# Edits to a minibinder against a Scytonema acyltransferase

The target was an acyltransferase from an unclassified Scytonema, possibly one domain of it.

Target sequence: MLLLDASKAGNKISLGDDVWLYDNVRLTGDGINARISIKEEVTLDRGTDIKAHDSGWVEIGRRTYVGPYCCFAGPGHIKIGEECMIASHTGIYANNHNFADLTRPMKSQGVTSKGIVIENDCWLGTGVKVLDGVRIGCGSVIGAGAVVTKDIPPYSIAVGVPARVIAQRGDN

Starting binder sequence: GVVILTSEQWRQLMEAMKKAMKKQAEENGSKDPRQGFGSDEFFAFEEEMFEAFEDEDFDFEKLMELAR

Here is the predicted structure of the unmutated complex.
């Protein structure tokens, strides 16, 4: 079952032309003034869950494919460019939980966010995790299972946990 | 070290990986171009391809054979 939920407080979900939403896709604008913008010819495959929260936004550029069971979560902004291939079970998490106060539960210590940018023509392998504050430069490939904790230059191949660049196009 | 590919080597590698992904989708029976990518979401670098980048005697032709 498809769920589009942005019914309150200025939250908005925008879908471009020829967008394909498969089974159990969930788009949620939560809190106040959250936005999700899915541009034309984007495919969101089954079970993918995208949540924008409190003045945060998620934008997915035209002709990008998002595989099954991906999770994109704010409150930080998430921008995914055009022509990207995001494989299954990819997580893009634009948030960090504070935990320094040992006298209180971590959940009670608040969240910070910087945002995430995936530039055009990137290929993220299955099970990739992209952490808050990361920019992945255009034309880059991220190997399956990698955890991206730092920026990736354009036209690069990065793999591992934490992801490391192992190859680049020489005239970058 | 980081392997530096020429622009032509980069283009050839990207084309080979894209073609392999599309071929695998066709073998899984997808007839919808958009569904083909969905069915083929598991394309990942095989360990042998990672090892090719780490080899001190990097061999692009060996890498291309693995990408196919």
């Amino acid at each position: 079952m498809l769920l589009l939920d942005a019914s309150k407080a200025g939250n908005k979900i925008s879908l471009g032309d020829d967008v394909w939403l498969y089974d159990n896709v969930r788009l949620t604008g939560d809190g106040i003034n959250a936005r999700i913008s899915i541009k034309e010819e984007v495919t969101l495959d089954r079970g993918t869950d995208i949540k924008a929260h409190d003045s945060g936004w998620v934008e997915i550029g035209r002709r990008t494919y998002v595989g099954p069971y991906c999770c994109f979560a704010g409150p930080g902004h998430i921008k995914i460019g055009e022509e990207c291939m995001i494989a299954s079970h990819t997580g893009i998490y634009a948030n960090n939980h504070n935990f320094a106060d040992l006298t209180r539960p971590m959940k009670s210590q608040g969240v910070t966010s910087k945002g995430i940018v995936i530039e055009n023509d990137c290929w993220l392998g299955t099970g990739v995790k992209v952490l808050d504050g990361v920019r992945i430069g255009c034309g880059s490939v991220i190997g399956a299972g990698a955890v991206v904790t730092k920026d990736i230059p354009p036209y690069s191949i990065a793999v591992g946990v934490p992801a490391r660049v192992i190859a680049q196009r020489g005239d970058n | 070290g980081v392997v530096i590919l020429t622009s032509e080597q980069w283009r050839q590698l990207m084309e080979a990986m894209k073609k392999a992904m599309k071929k695998q989708a066709e073998e899984n029976g997808s007839k919808d171009p958009r569904q083909g990518f969905g069915s083929d979401e598991f394309f990942a670098f095989e360990e042998e391809m990672f090892e090719a980048f780490e080899d001190e005697d990097f061999d692009f032709e060996k890498l291309m054979e693995l990408a196919r």

All structures and effects described here came from computational prediction, not measurement.

1. Variant p.Phe50Ala had higher predicted affinity than the starting design and became the running best. In the binder's third helix, alanine kept the ring's contact with target Val159. The pose shifted: binder Arg34 gained target Tyr65 and Met85, while binder Phe45 left target Val141 and Ile157. Removing bulk may have let the binder settle more comfortably.

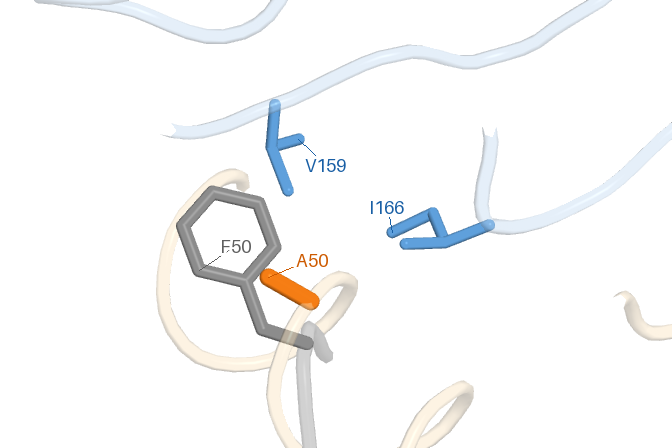
Binder edit p.Phe50Ala near target Val159 and Ile166, with the old side chain gray, the new one orange and target residues blue. These views use one predicted model apiece and draw its polar contacts as dashes; only those that persist from model to model count as bonds in the text.

2. Judged against the running best, the p.Phe37Tyr variant's modelled hold was neither firmer nor looser. In the second helix, tyrosine kept target Met85, Ala87 and Trp123 but traded Ile86 and Leu124 for Tyr65. It gained a backbone-mediated hydrogen bond to target Thr126 as binder Gly38 lost one, so the exchanges may have cancelled.

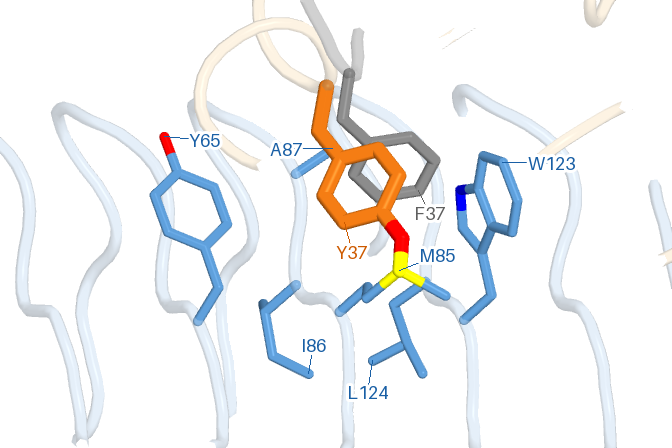
Edit p.Phe37Tyr among target Tyr65, Met85, Ala87 and Trp123.

3. Applied to the running best, p.Leu5Ser+p.Glu46Phe strongly disfavored predicted binding. Leu5, in the binder's strand, had made backbone hydrogen bonds with target Gln168 and Gly170, and Glu46, in the third helix, had bonded to the backbone of target Ala144. The variant could not be placed reliably on the target, leaving no new contacts to interpret and neither edit singled out.

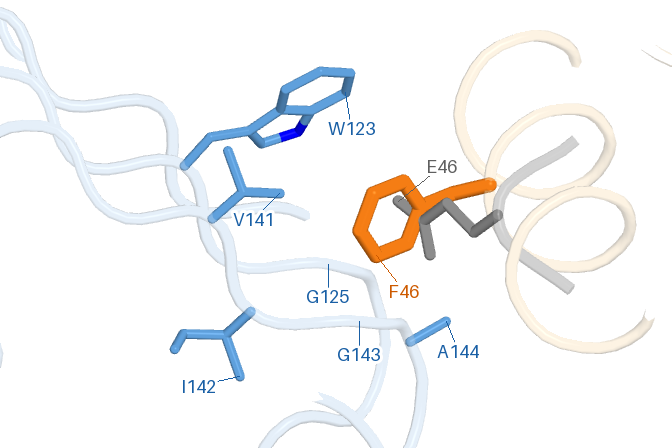
Edit p.Glu46Phe near target Trp123, Val141, Gly143 and Ala144.

4. Predicted binding with p.Gly38Ser held. This second-helix position lost its backbone hydrogen bond to target Thr126, and serine only grazed target Asp45 and Tyr65. In a shifted pose, binder Lys18 formed a salt bridge with target Asp121 and binder Phe43 reached Thr126, perhaps offsetting that loss and reduced packing by binder Arg34 and Phe37.

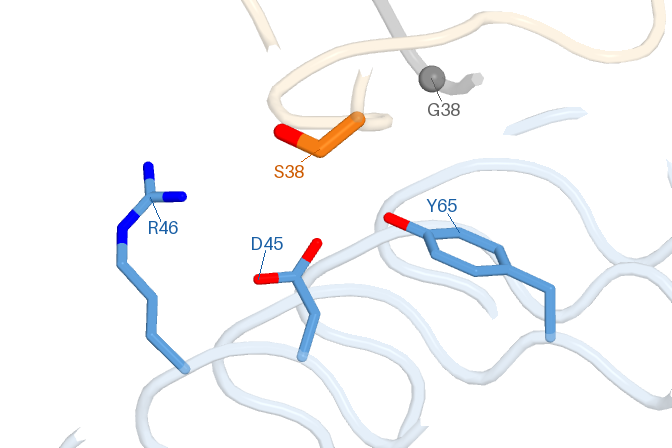
Edit p.Gly38Ser near target Asp45, Arg46 and Tyr65, with the old binder laid onto the new pose.

5. In this binder, p.Phe43Tyr+p.Glu46Phe did not appreciably alter computed binding. Tyr43 lay against target Ala144, as phenylalanine had. Phe46 exchanged the hydrogen bond to Ala144 for packing on target Val141 and Gly143, and binder Ala50 left target Val159. Since Phe46 was tolerated here, p.Leu5Ser became the likelier cause of the loss in variant 3.

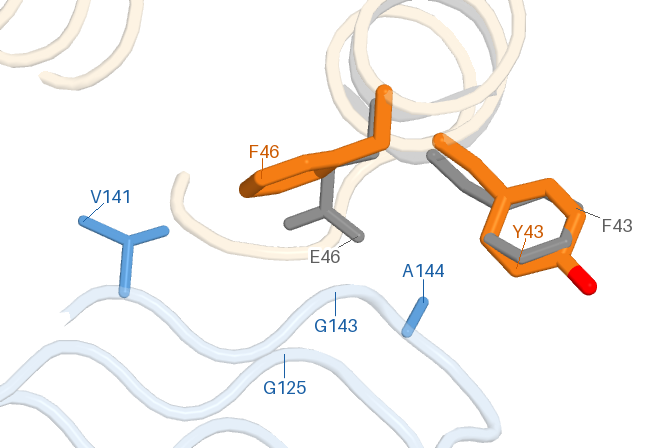
Edits p.Phe43Tyr+p.Glu46Phe beside target Val141, Gly143 and Ala144.

6. Variant p.Lys18Arg was similar to the running best in predicted affinity. Lysine, in the first helix, had rested on target Trp123, whereas arginine kept the positive charge but scarcely reached the ring. Binder Met17 gained target Val141 and binder Val2 lost target Ile166, an apparently even exchange.

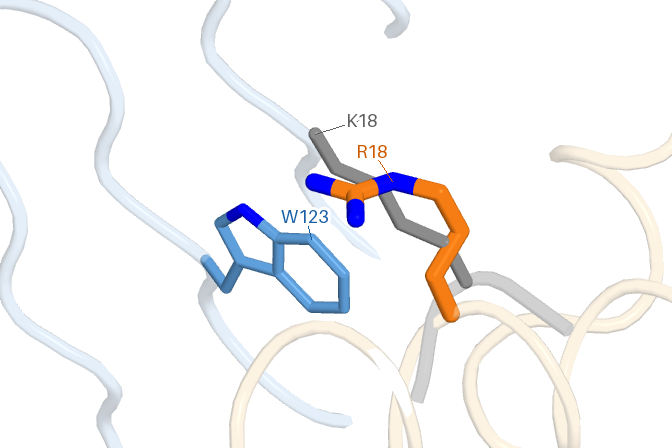
Edit p.Lys18Arg beside target Trp123.

7. The p.Phe43Ile variant's modelled hold was firmer, and it became the running best. Isoleucine kept target Ala144 and added Thr126, while binder Glu54 gained target Ile166. Binder Gly38 lost its bond to Thr126, and binder Ala50 left target Val159. A compact aliphatic side chain may have fitted beside these small target residues better than an aromatic ring.

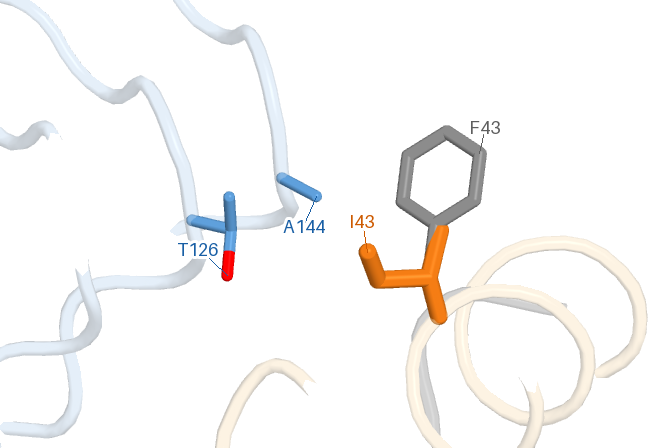
Edit p.Phe43Ile beside target Thr126 and Ala144.

8. Applied to the running best, p.Thr6Ser+p.Phe37Ile favored predicted binding, and both edits were carried forward. Binder loop residue 6 only brushed target Arg169 before and after. Ile37 stayed on the hydrophobic patch of target Met85, Ala87 and Trp123 but gave up Ile86 and Leu124, and binder Lys18 eased off Trp123. These losses did not explain the gain, and neither edit was tested alone.

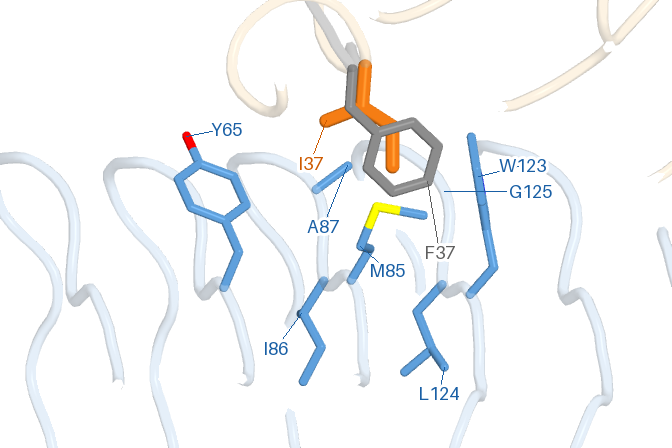
Edit p.Phe37Ile among target Met85, Ile86, Ala87, Trp123 and Leu124.

9. Computed binding with p.Lys19Arg+p.Gln35Arg stayed about level. Binder residue 19, in the first helix, had no lasting target contact in either form. In the second helix, Gln35 had hydrogen-bonded to target Tyr22 and Asp45 and lain against Tyr65. Arginine packed on both tyrosines and formed a salt bridge with Asp45, seemingly replacing one adequate polar arrangement with another.

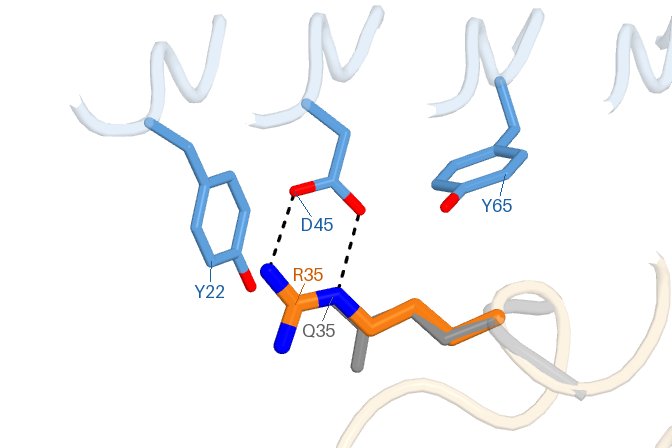
Edit p.Gln35Arg among target Tyr22, Asp45 and Tyr65.

10. In this binder, p.Ile4Tyr+p.Asp32Ser sharply reduced predicted binding. In the strand, Tyr4 packed on target Gln168, which isoleucine had only skimmed. Loop residue 32 went from marginal contact with target Thr43 and Tyr65 to Tyr65 alone. Binder Arg34 lost its hydrogen bond to Thr43, and binder Glu54 left target Ile166. Asp32 may have helped position Arg34, but the two edits' effects could not be separated.

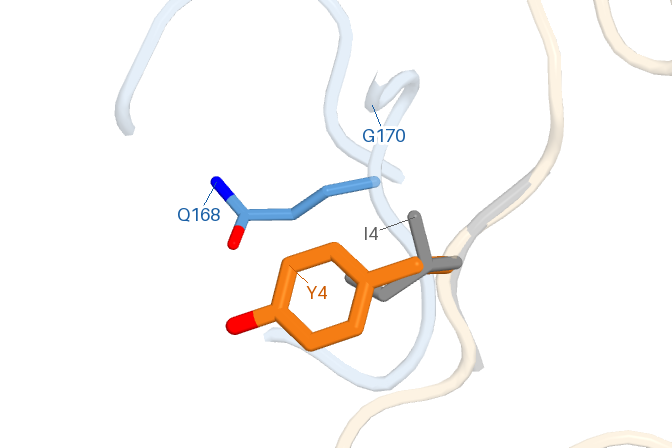
Edit p.Ile4Tyr beside target Gln168 and Gly170.

11. Variant p.Lys18Arg, now made on the newer running best, again had similar predicted affinity. Both side chains lay at the fringe of target Trp123 and no other contacts changed, suggesting that the choice between these positive residues mattered little.

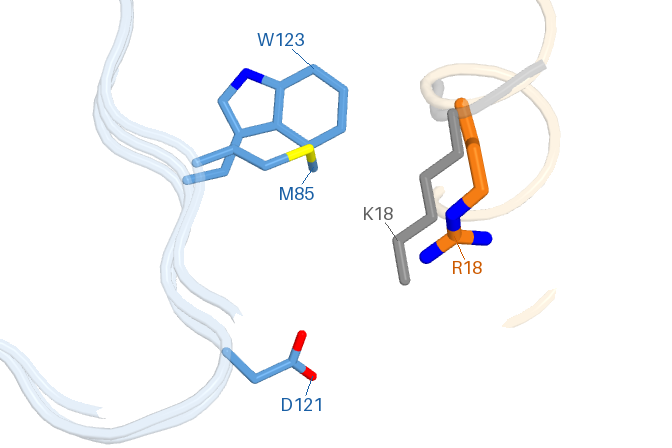
Edit p.Lys18Arg near target Met85, Asp121 and Trp123.

12. Judged against the running best, the p.Ile4Lys+p.Gly38Asn variant's modelled hold was firmer, and both edits were kept. Lys4 turned a glancing contact with target Gln168 into a hydrogen bond. Where glycine had hardly reached target Thr126, Asn38 bonded to target Tyr65 and the backbone of Ser88, and packed on Ser88. Binder Ile37 also gained Tyr65. An amide can both donate and accept hydrogen bonds, which plausibly suited this polar spot, though either edit could have contributed.

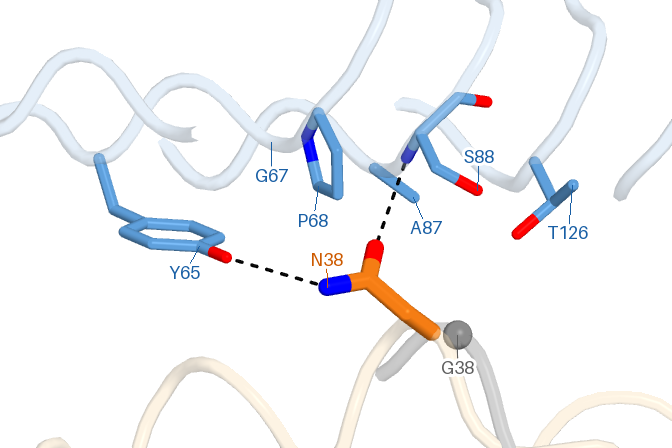
Edit p.Gly38Asn among target Tyr65, Ser88 and Thr126.

13. Applied to the running best, p.Gln35Arg+p.Asp40Pro was predicted to be binding-neutral. Arg35 replaced glutamine's hydrogen bond to target Asp45 with a salt bridge, kept Tyr65 and added Tyr22. Binder residue 40, early in the third helix, stayed clear of the target. The charge pair again brought no evident benefit, perhaps because burying charges in part costs favorable contact with water.

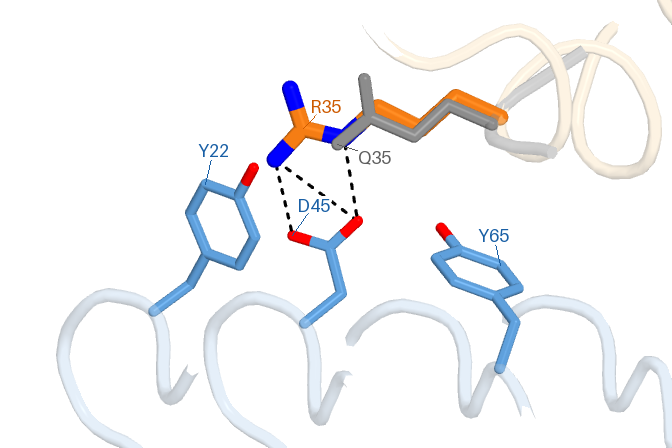
Edit p.Gln35Arg beside target Tyr22, Asp45 and Tyr65.

14. Predicted binding with p.Gly1Ala was essentially unchanged. The binder's first residue only brushed target Ile166 either way, although binder Lys4 gained packing on target Gly170. A methyl group at the chain's end apparently had little to engage.

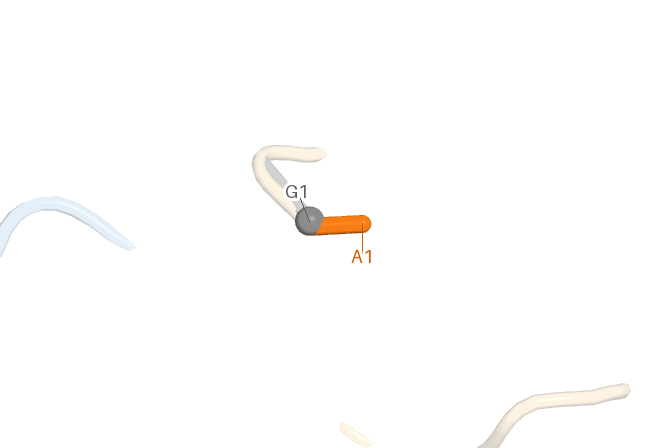
Edit p.Gly1Ala, with no target residue near enough to be drawn.

15. In this binder, p.Ile43Leu+p.Glu46Ala left computed binding much as it was. Leu43 gave up isoleucine's packing on target Thr126 and only grazed Ala144, while Ala46 lost the hydrogen bond to the Ala144 backbone. Neither contact therefore seemed essential, and the earlier gain at position 43 may have owed more to removing the ring than to reaching Thr126.

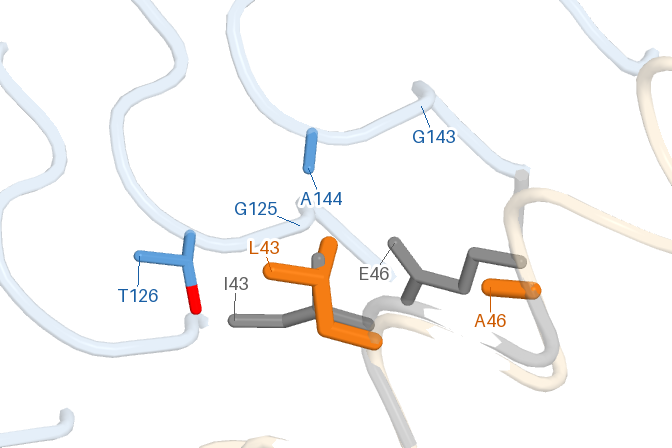
Edits p.Ile43Leu+p.Glu46Ala near target Thr126, Gly143 and Ala144.

16. Variant p.Val3Pro+p.Phe42Leu had far lower predicted affinity than the running best. In the strand, Val3 had paired its backbone with target Ile166 and Gln168 and packed on Ala167, and proline kept only the Gln168 bond. Binder Glu54 also left Ile166. Leu42, in the third helix, still rested on target Trp123. Proline lacks a backbone amide hydrogen, so broken strand pairing was the likelier cause, though it was not isolated.

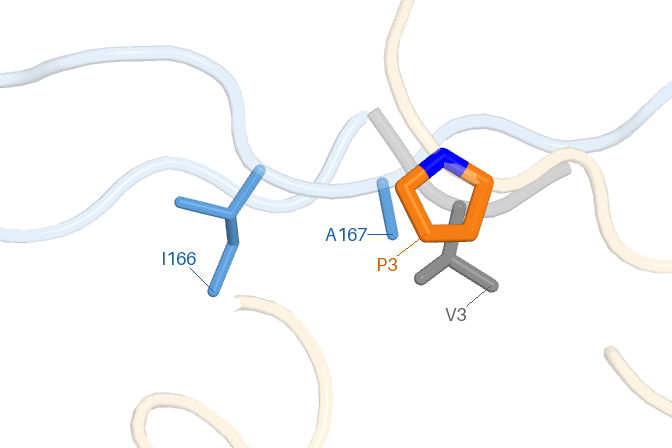
Edit p.Val3Pro beside target Ile166 and Ala167.

17. The p.Leu5Thr variant's modelled hold was much looser than that of the running best. Leucine's backbone had paired with target Gln168 and Gly170, but threonine yielded no dependable bound arrangement. Serine and threonine can both make those backbone bonds, so the contacts alone did not explain this result or variant 3. Leucine's larger, nonpolar side chain may have steadied the strand against the rest of the binder.

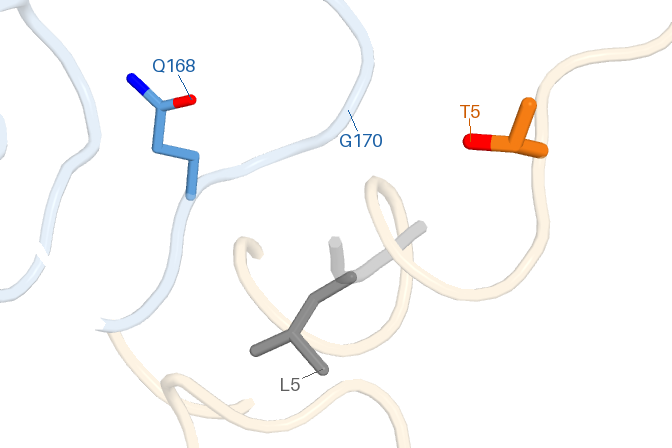
Edit p.Leu5Thr near target Gln168 and Gly170, with the variant laid onto the earlier design's pose.

18. Applied to the running best, p.Lys4Leu+p.Phe42Tyr neither favored nor disfavored predicted binding. Leu4 lost the hydrogen bond to target Gln168 and barely reached it, while Tyr42 kept the packing on target Trp123. The lysine's bond thus appeared dispensable, pointing tentatively to Asn38 as the source of the gain in variant 12.

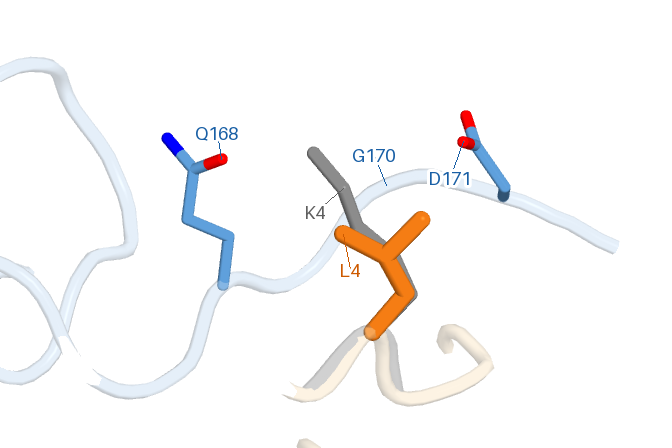
Edit p.Lys4Leu near target Gln168, Gly170 and Asp171.

The best design overall was variant 12, carrying p.Ile4Lys+p.Thr6Ser+p.Phe37Ile+p.Gly38Asn+p.Phe43Ile+p.Phe50Ala. It was predicted to bind far better than the starting design, through a confidently modelled interface.

Final binder sequence: GVVKLSSEQWRQLMEAMKKAMKKQAEENGSKDPRQGINSDEFIAFEEEMAEAFEDEDFDFEKLMELAR

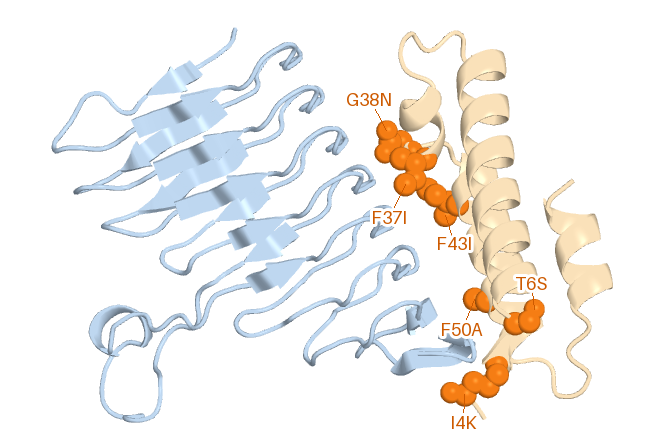
The whole final complex, with the target pale blue, the binder pale orange and side chains that differ from the start as orange spheres.

Against this target, the predictions favored a binder strand paired with target Ile166, Gln168 and Gly170, with valine at binder position 3 and leucine at 5. They also favored hydrophobic cover of target Met85, Ala87 and Trp123 by binder Ile37, with Met17, Met21 and Phe42 sharing Trp123. Binder Trp10 and Phe53 packed around target Ile157, and Glu54 formed a salt bridge with target Arg164, although these three were never edited.

Smaller nonpolar side chains were preferred to phenylalanine at binder positions 43 and 50, and possibly 37. Around target Thr43, Asp45, Tyr65 and Ser88, the favored design offered hydrogen bonds from binder Arg34, Gln35 and Asn38, and arginine at 35 brought no apparent advantage. The predictions argued most clearly against a small polar residue at position 5. Proline at 3 and the combination of Tyr4 with Ser32 were also to be avoided, on the less certain evidence of paired edits.